Interviewer: What surface does this minibinder cover on its target, an IraD/Gp25-like domain-containing protein from Coprobacillus cateniformis?

The target sequence: MMNDEKVGFKFPIGLETAGKTIRLSDEFESIKEAIIIILSTQKGERIMCPDFGCRLKEYMFEPLNSLTEELIRHEIIRSLTKWEKRIEQIEVTFGKAEQGVLKAYIQYVVVSEGEKDGTEFKIVMV

The starting binder: NPKEEAIKKEVEKTAKKISEIFEMPLEEALALVAVAMAQAYDKEGKDIKEVIKVAEEYVDSGPEYLKKALEKLKKKV

Predicted structure:
């Protein structure tokens, strides 16, 4: 089924610039969505692909200290390197944990564009 | 060396837990935890010389990315 434009856009908005903008936004957003899915999916959760995802939930009940943060960093990088091939040069930093939530800031280069981007992921710690 | 022995004991305790939880070979878990501990020490501003020595003992049995991470830390010593 063809998906028509539903908003007031009845014709292209500009020629190449609008098309480039739409494609770049779609890929960058698709990558952010994929990162969230990979990091939110526990390995074994997908019956048809049990190796997909990561093991971040194994850290839920660990004390949050510098060592645990480095172990989480390694797991994030390993999982994204394995499952999200459209990015490279993955860097992870952490914000201050508040109310049992650790924010991870994930920076990367989008391979097709050579452009840096980033996304945030919240890790619930108990 | 008492400092090295204390660090080894802590690495081994944590690596046994990681190996069981993640179903990871113990040798890989030892390398991972030792390098991660060295990185944590560096981030906290602690002296990293002894933890680097411990990590060097384990890293040869670990994946290449851990060797690279350790080499970065060694440049600071």

Designer: It covers a mostly helical patch where the target's Tyr59, Leu67 and Leu71 lie among polar residues such as Arg55, Glu58, Ser66, Glu70 and His74. The binder meets it mainly with helices 1 and 2. Every structure and binding effect we discuss is computed, not measured.

Interviewer: What happens with glycine in place of the binder's Ala40, in helix 2?

Designer: The variant ranks worse than the start. Alanine rests against the target's Ser66, whereas with glycine the binder has no reliable placement. Losing the methyl group may cost both that contact and some helix stability.

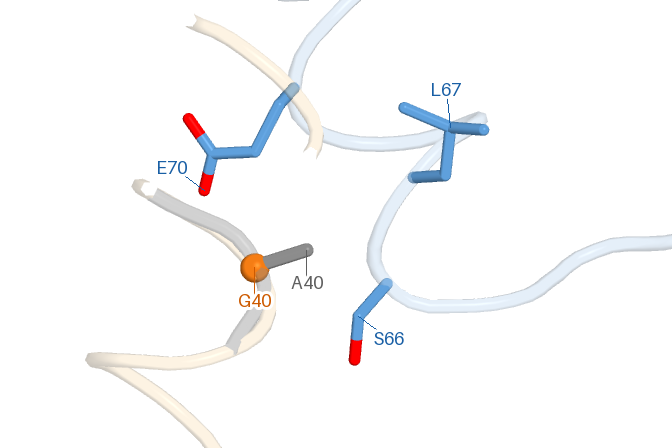
Glycine for Ala40, overlaid on the earlier pose near the target's Ser66, Leu67 and Glu70, with the old side chain gray, the new residue orange and target residues blue. Dashes in these pictures mark polar contacts in a single prediction; the discussion ignores those that don't recur across predictions.

Interviewer: And arginine in place of Tyr65, in the binder's helix 4?

Designer: Predicted binding is much weaker. The tyrosine lies against the target's His74, and the variant's pose is uncertain. Arginine gives up an aromatic ring and may bring positive charge too near the target's Arg78.

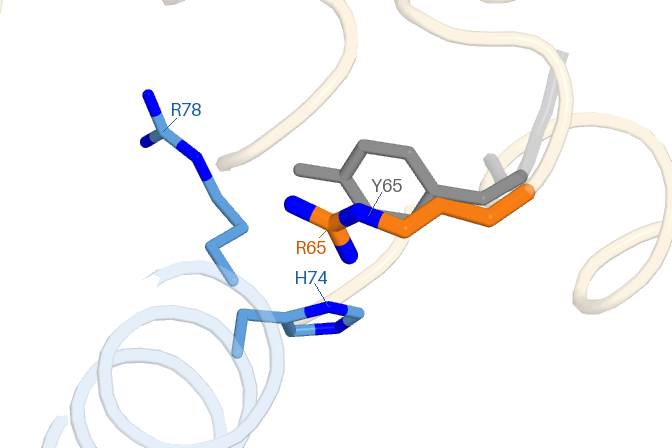
Arginine for Tyr65, overlaid on the earlier pose beside the target's His74 and Arg78.

Interviewer: What about tryptophan in place of Leu32, in helix 2?

Designer: By the model, it is less likely to bind. Leucine fits against the target's Leu71 and His74. Tryptophan is also hydrophobic but may be too bulky, though the pose is too doubtful to show that.

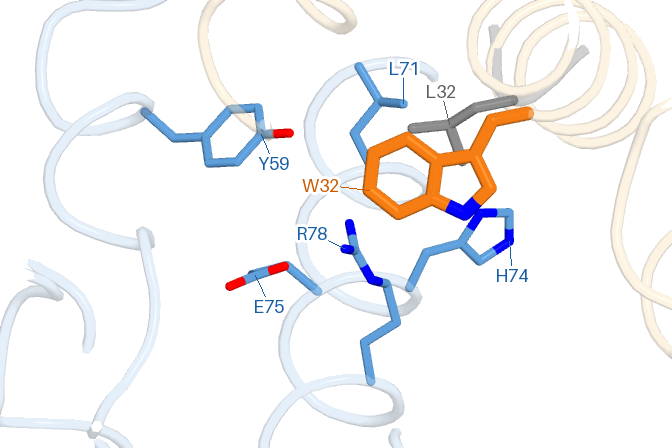
Tryptophan for Leu32, with target residues including Leu71, His74 and Arg78.

Interviewer: Suppose lysine goes in place of Phe22, in helix 1, and phenylalanine in place of Leu32?

Designer: That pair ranks worse. Phe22 touches the target's Arg55, Glu58 and Tyr59, but the variant finds no dependable pose. Lysine could repel Arg55, or the ring at 32 could crowd Leu71; the two swaps can't be separated.

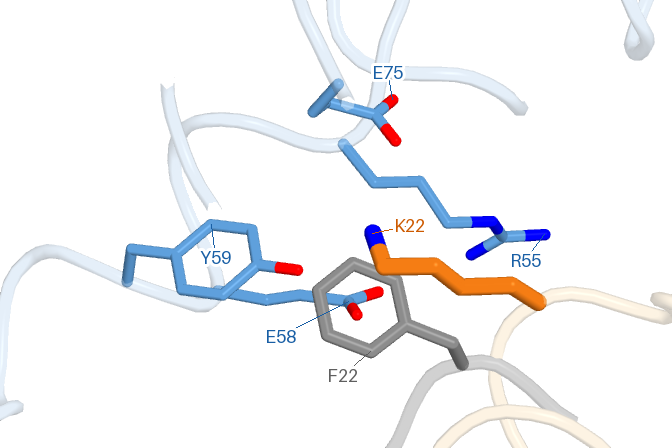
Lysine for Phe22, with the target's Arg55, Glu58, Tyr59 and Glu75.

Interviewer: How about aspartate in place of Ala40 and glutamine in place of Glu44, both in helix 2?

Designer: Predicted binding is weaker, so the start remains the best design so far. Both original residues touch the target's Ser66, and Glu44 hydrogen-bonds to it. The variant's placement is unclear. Aspartate might be repelled by the target's Glu70, or glutamine might make a poorer bond.

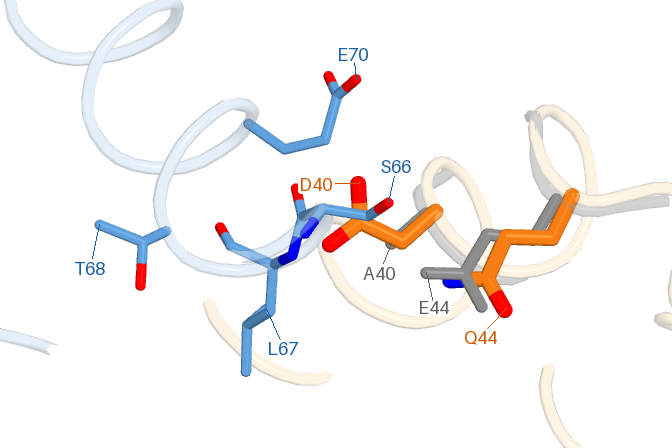
Aspartate for Ala40 and glutamine for Glu44, overlaid on the earlier pose near the target's Ser66, Leu67 and Glu70.

Interviewer: What does tyrosine in place of Ile18 do, in helix 1?

Designer: It ranks better and becomes the best design so far. Isoleucine only grazes the target's Tyr59 and Leu71. Tyrosine settles against both and hydrogen-bonds to the target's Glu62. Its ring seems to fill a hydrophobic gap while its hydroxyl reaches a polar partner.

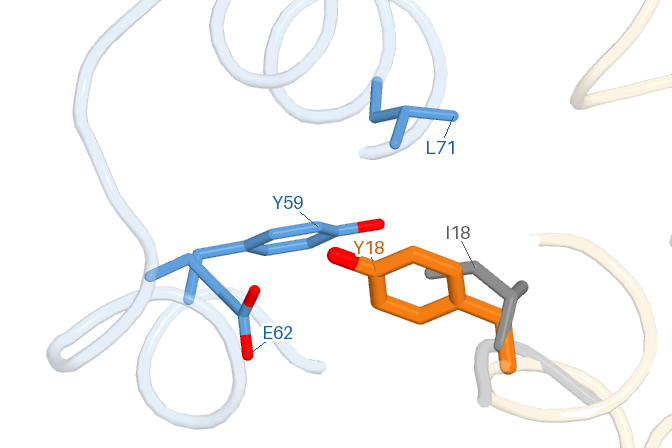
Tyrosine for Ile18, with the target's Tyr59, Glu62 and Leu71.

Interviewer: With Tyr18 kept, what about leucine in place of Phe22?

Designer: Predicted binding is much stronger, and this swap is kept too. Leucine retains the contacts with the target's Arg55 and Tyr59, drops the one with Glu58, and adds a hydrogen bond to Arg55 involving the backbone. The smaller side chain may let the end of helix 1 sit closer.

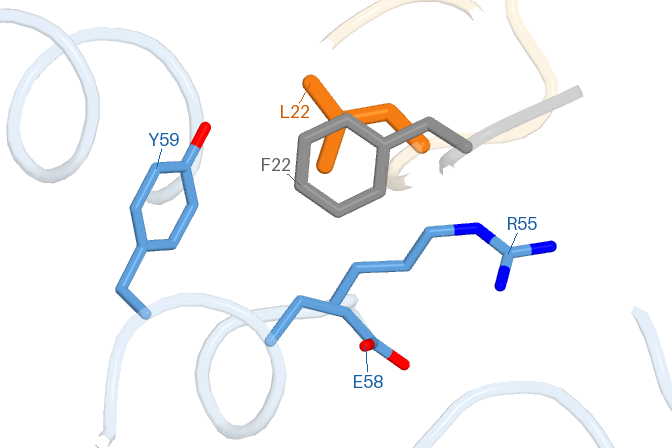
Leucine for Phe22, with the target's Arg55, Glu58 and Tyr59.

Interviewer: And leucine in place of Ala36, in helix 2?

Designer: It ranks far worse than the best design so far. Like alanine, leucine touches the target's Glu70 and Leu71. But the binder's Leu22 loses its hold on Arg55 and Tyr59, while Ile21 picks up those residues and a backbone hydrogen bond with Arg78. The added bulk apparently shifts the binder.

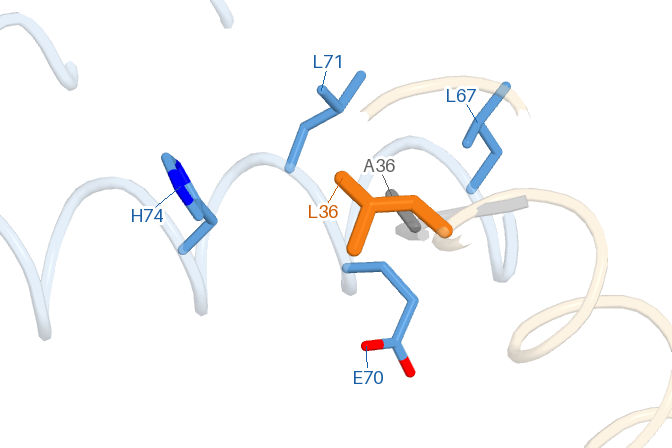
Leucine for Ala36, with the target's Leu67, Glu70, Leu71 and His74.

Interviewer: What about isoleucine in place of Thr14, in helix 1?

Designer: The ranking is essentially unchanged, and threonine stays. Either residue only brushes the target's Leu67, and the binder's Met37 loses its contact with that leucine. Extra hydrophobicity seems to offer little at such a distance.

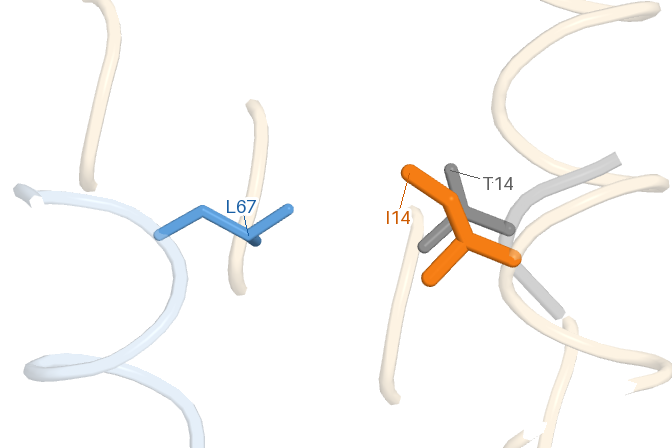
Isoleucine for Thr14, with the target's Leu67.

Interviewer: Take glutamate in place of Ile21, in helix 1, with tyrosine in place of Glu23, in the following loop.

Designer: The model finds that far less likely to bind. Ile21 leans on the target's Glu58, whereas glutamate there sits near another negative charge, the target's Glu62. Glu23 forms a salt bridge with the target's Arg55, which tyrosine hardly reaches. Either the repulsion or the lost bridge could be responsible, or both.

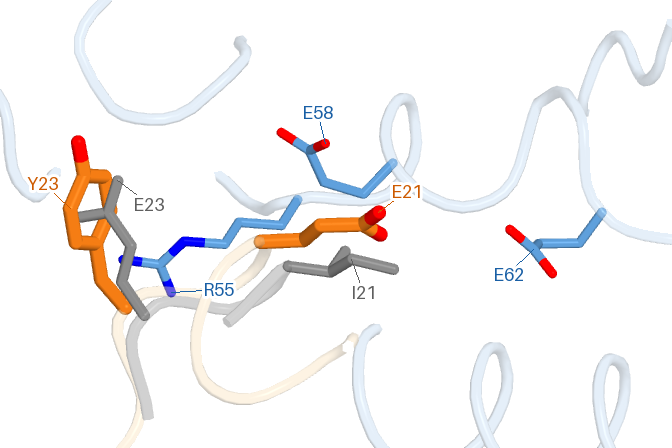
Glutamate for Ile21 and tyrosine for Glu23, with the target's Arg55, Glu58 and Glu62.

Interviewer: And tyrosine in place of Glu20, in helix 1, with leucine in place of Asp42, in helix 2?

Designer: Predicted binding is stronger, making this the best design so far. Neither position touches the target consistently, before or after, and the binder's Met37 loses contact with Leu67, so contacts don't explain the gain. Shedding negative charge might suit this glutamate-rich surface, but that is a guess, and neither swap can take the credit alone.

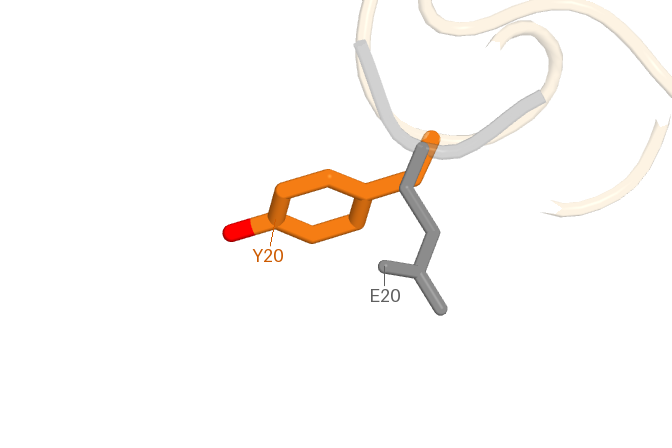
Tyrosine for Glu20, with no target residue near enough to draw.

Interviewer: From there, what does methionine in place of Gln39 do, in helix 2?

Designer: It ranks much worse. Both side chains lie against the target's Glu70, but only glutamine hydrogen-bonds to His74. The binder's Tyr65 also loses a hydrogen bond it now makes to the target's Arg78. The polar amide appears to help secure this side of the interface.

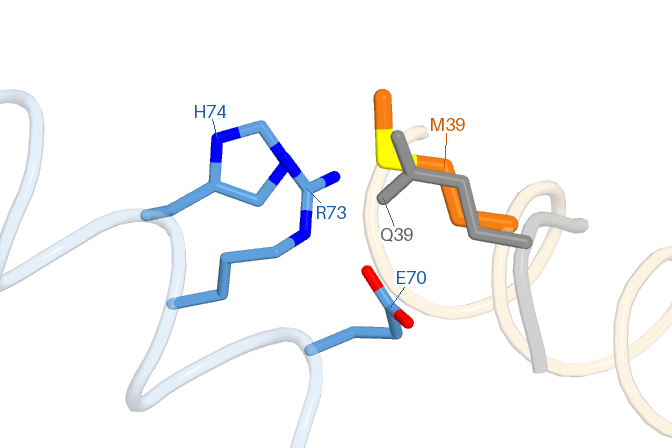
Methionine for Gln39, with the target's Glu70, Arg73 and His74.

Interviewer: What about leucine in place of Ala36 together with glutamate in place of Lys68, in helix 4?

Designer: Predicted binding is weaker. Position 68 stays clear of the target, and position 36 still meets Glu70 and Leu71. The binder's Leu22 again lets go of Arg55 and Tyr59, while its Tyr20 gains a hydrogen bond to Arg55 and touches Glu58. That resembles the shift with Leu36 alone.

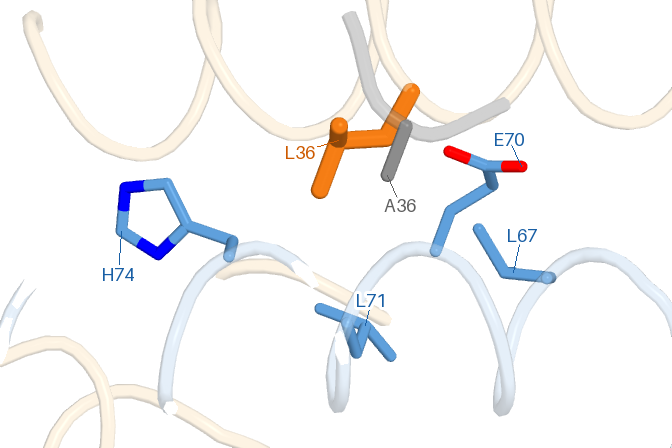
Leucine for Ala36 in the variant with Glu68, with the target's Leu67, Glu70, Leu71 and His74.

Interviewer: And glutamine in place of Ala36?

Designer: By the model, binding is much less likely. Alanine tucks against the target's Glu70 and Leu71, but with glutamine no trustworthy pose emerges. A longer, polar side chain probably lacks room there.

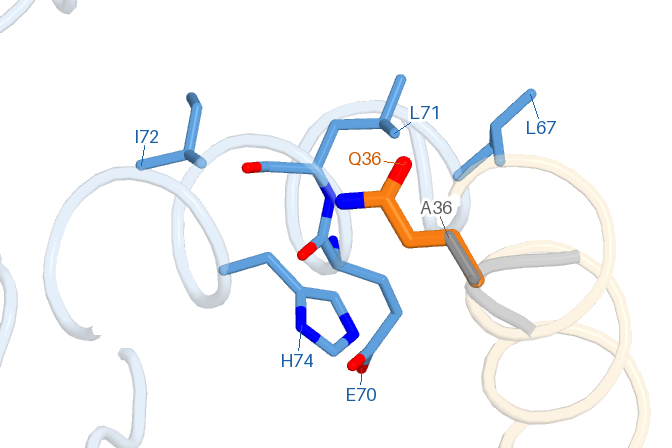
Glutamine for Ala36, overlaid on the earlier pose near the target's Glu70, Leu71 and His74.

Interviewer: How does lysine in place of Leu66 fare, in the binder's helix 4?

Designer: It ranks far worse. Leucine only skims the target's His74, and lysine has no lasting contact, but the neighboring binder residue Tyr65 loses its hydrogen bond to Arg78. Leu66 may matter mainly by holding helix 4 in position.

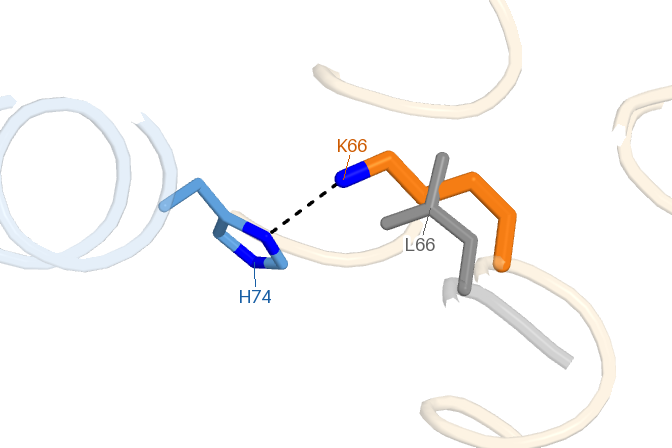
Lysine for Leu66, with the target's His74.

Interviewer: What about histidine in place of Ala36?

Designer: Predicted binding is far weaker, and the model can't place the binder with any certainty. A rigid ring probably doesn't fit where alanine's methyl meets the target's Glu70 and Leu71.

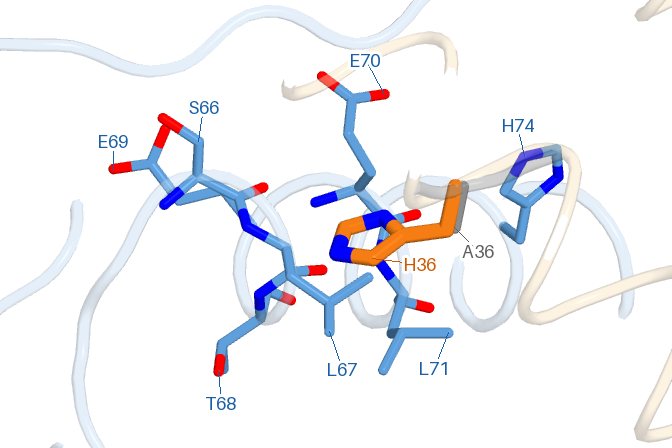
Histidine for Ala36, overlaid on the earlier pose near the target's Leu67, Glu70, Leu71 and His74.

Interviewer: And aspartate in place of Pro25, in the loop before helix 2, with leucine in place of Ala36?

Designer: The pair ranks worse. Neither residue at 25 engages the target, and Leu36 keeps alanine's partners, Glu70 and Leu71. Once more the binder's Leu22 loses Arg55 and Tyr59, with its Tyr20 and Ile21 meeting Arg55 instead. That loss in every Leu36 variant points to bulk at 36 as the likely cause.

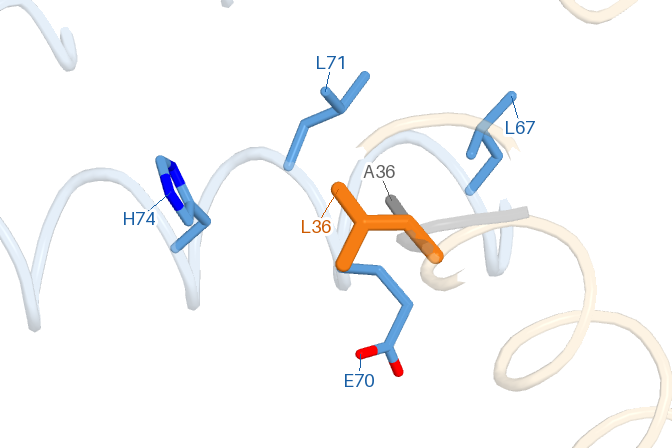
Leucine for Ala36 in the variant with Asp25, with the target's Leu67, Glu70, Leu71 and His74.

Interviewer: Which design comes out best overall?

Designer: The one carrying Tyr18, Tyr20, Leu22 and Leu42. It ranks far better than the start, with a confidently predicted interface.

Its sequence: NPKEEAIKKEVEKTAKKYSYILEMPLEEALALVAVAMAQAYLKEGKDIKEVIKVAEEYVDSGPEYLKKALEKLKKKV

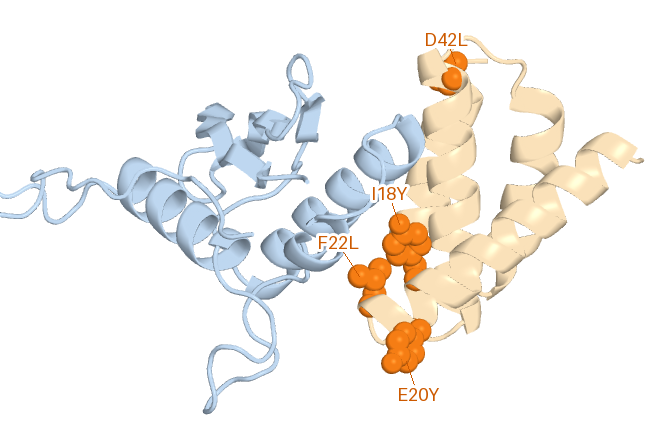
The final complex, with the target pale blue, the binder pale orange and the side chains that differ from the start as orange spheres.

Interviewer: So what does this target want from a binder?

Designer: The predictions favor hydrophobic side chains of the right size, bordered by polar partners. Around helix 1, that means tyrosine at 18 reaching the target's Tyr59, Leu71 and Glu62, and leucine at 22 against Arg55 and Tyr59. Ile21 rests on Glu58, while the binder's Lys17 and Glu23 form salt bridges with Glu62 and Arg55.

In helix 2, they favor leucine at 32, alanine at 36 and 40, and glutamine at 39 to bond with the target's His74. The binder's Lys43 pairs with Glu69, and its Glu44 with Ser66. In helix 4, they favor Tyr65 bonding to the target's Arg78, with Leu66 beside it. Tyr20 and Leu42 help as a pair, for unclear reasons.

They disfavor extra bulk at 36, tryptophan at 32, glycine at 40, methionine at 39 and positive side chains at 65 or 66. Less certainly, since those swaps come in pairs, they argue against placing acids beside the target's glutamates or giving up the salt bridge to Arg55.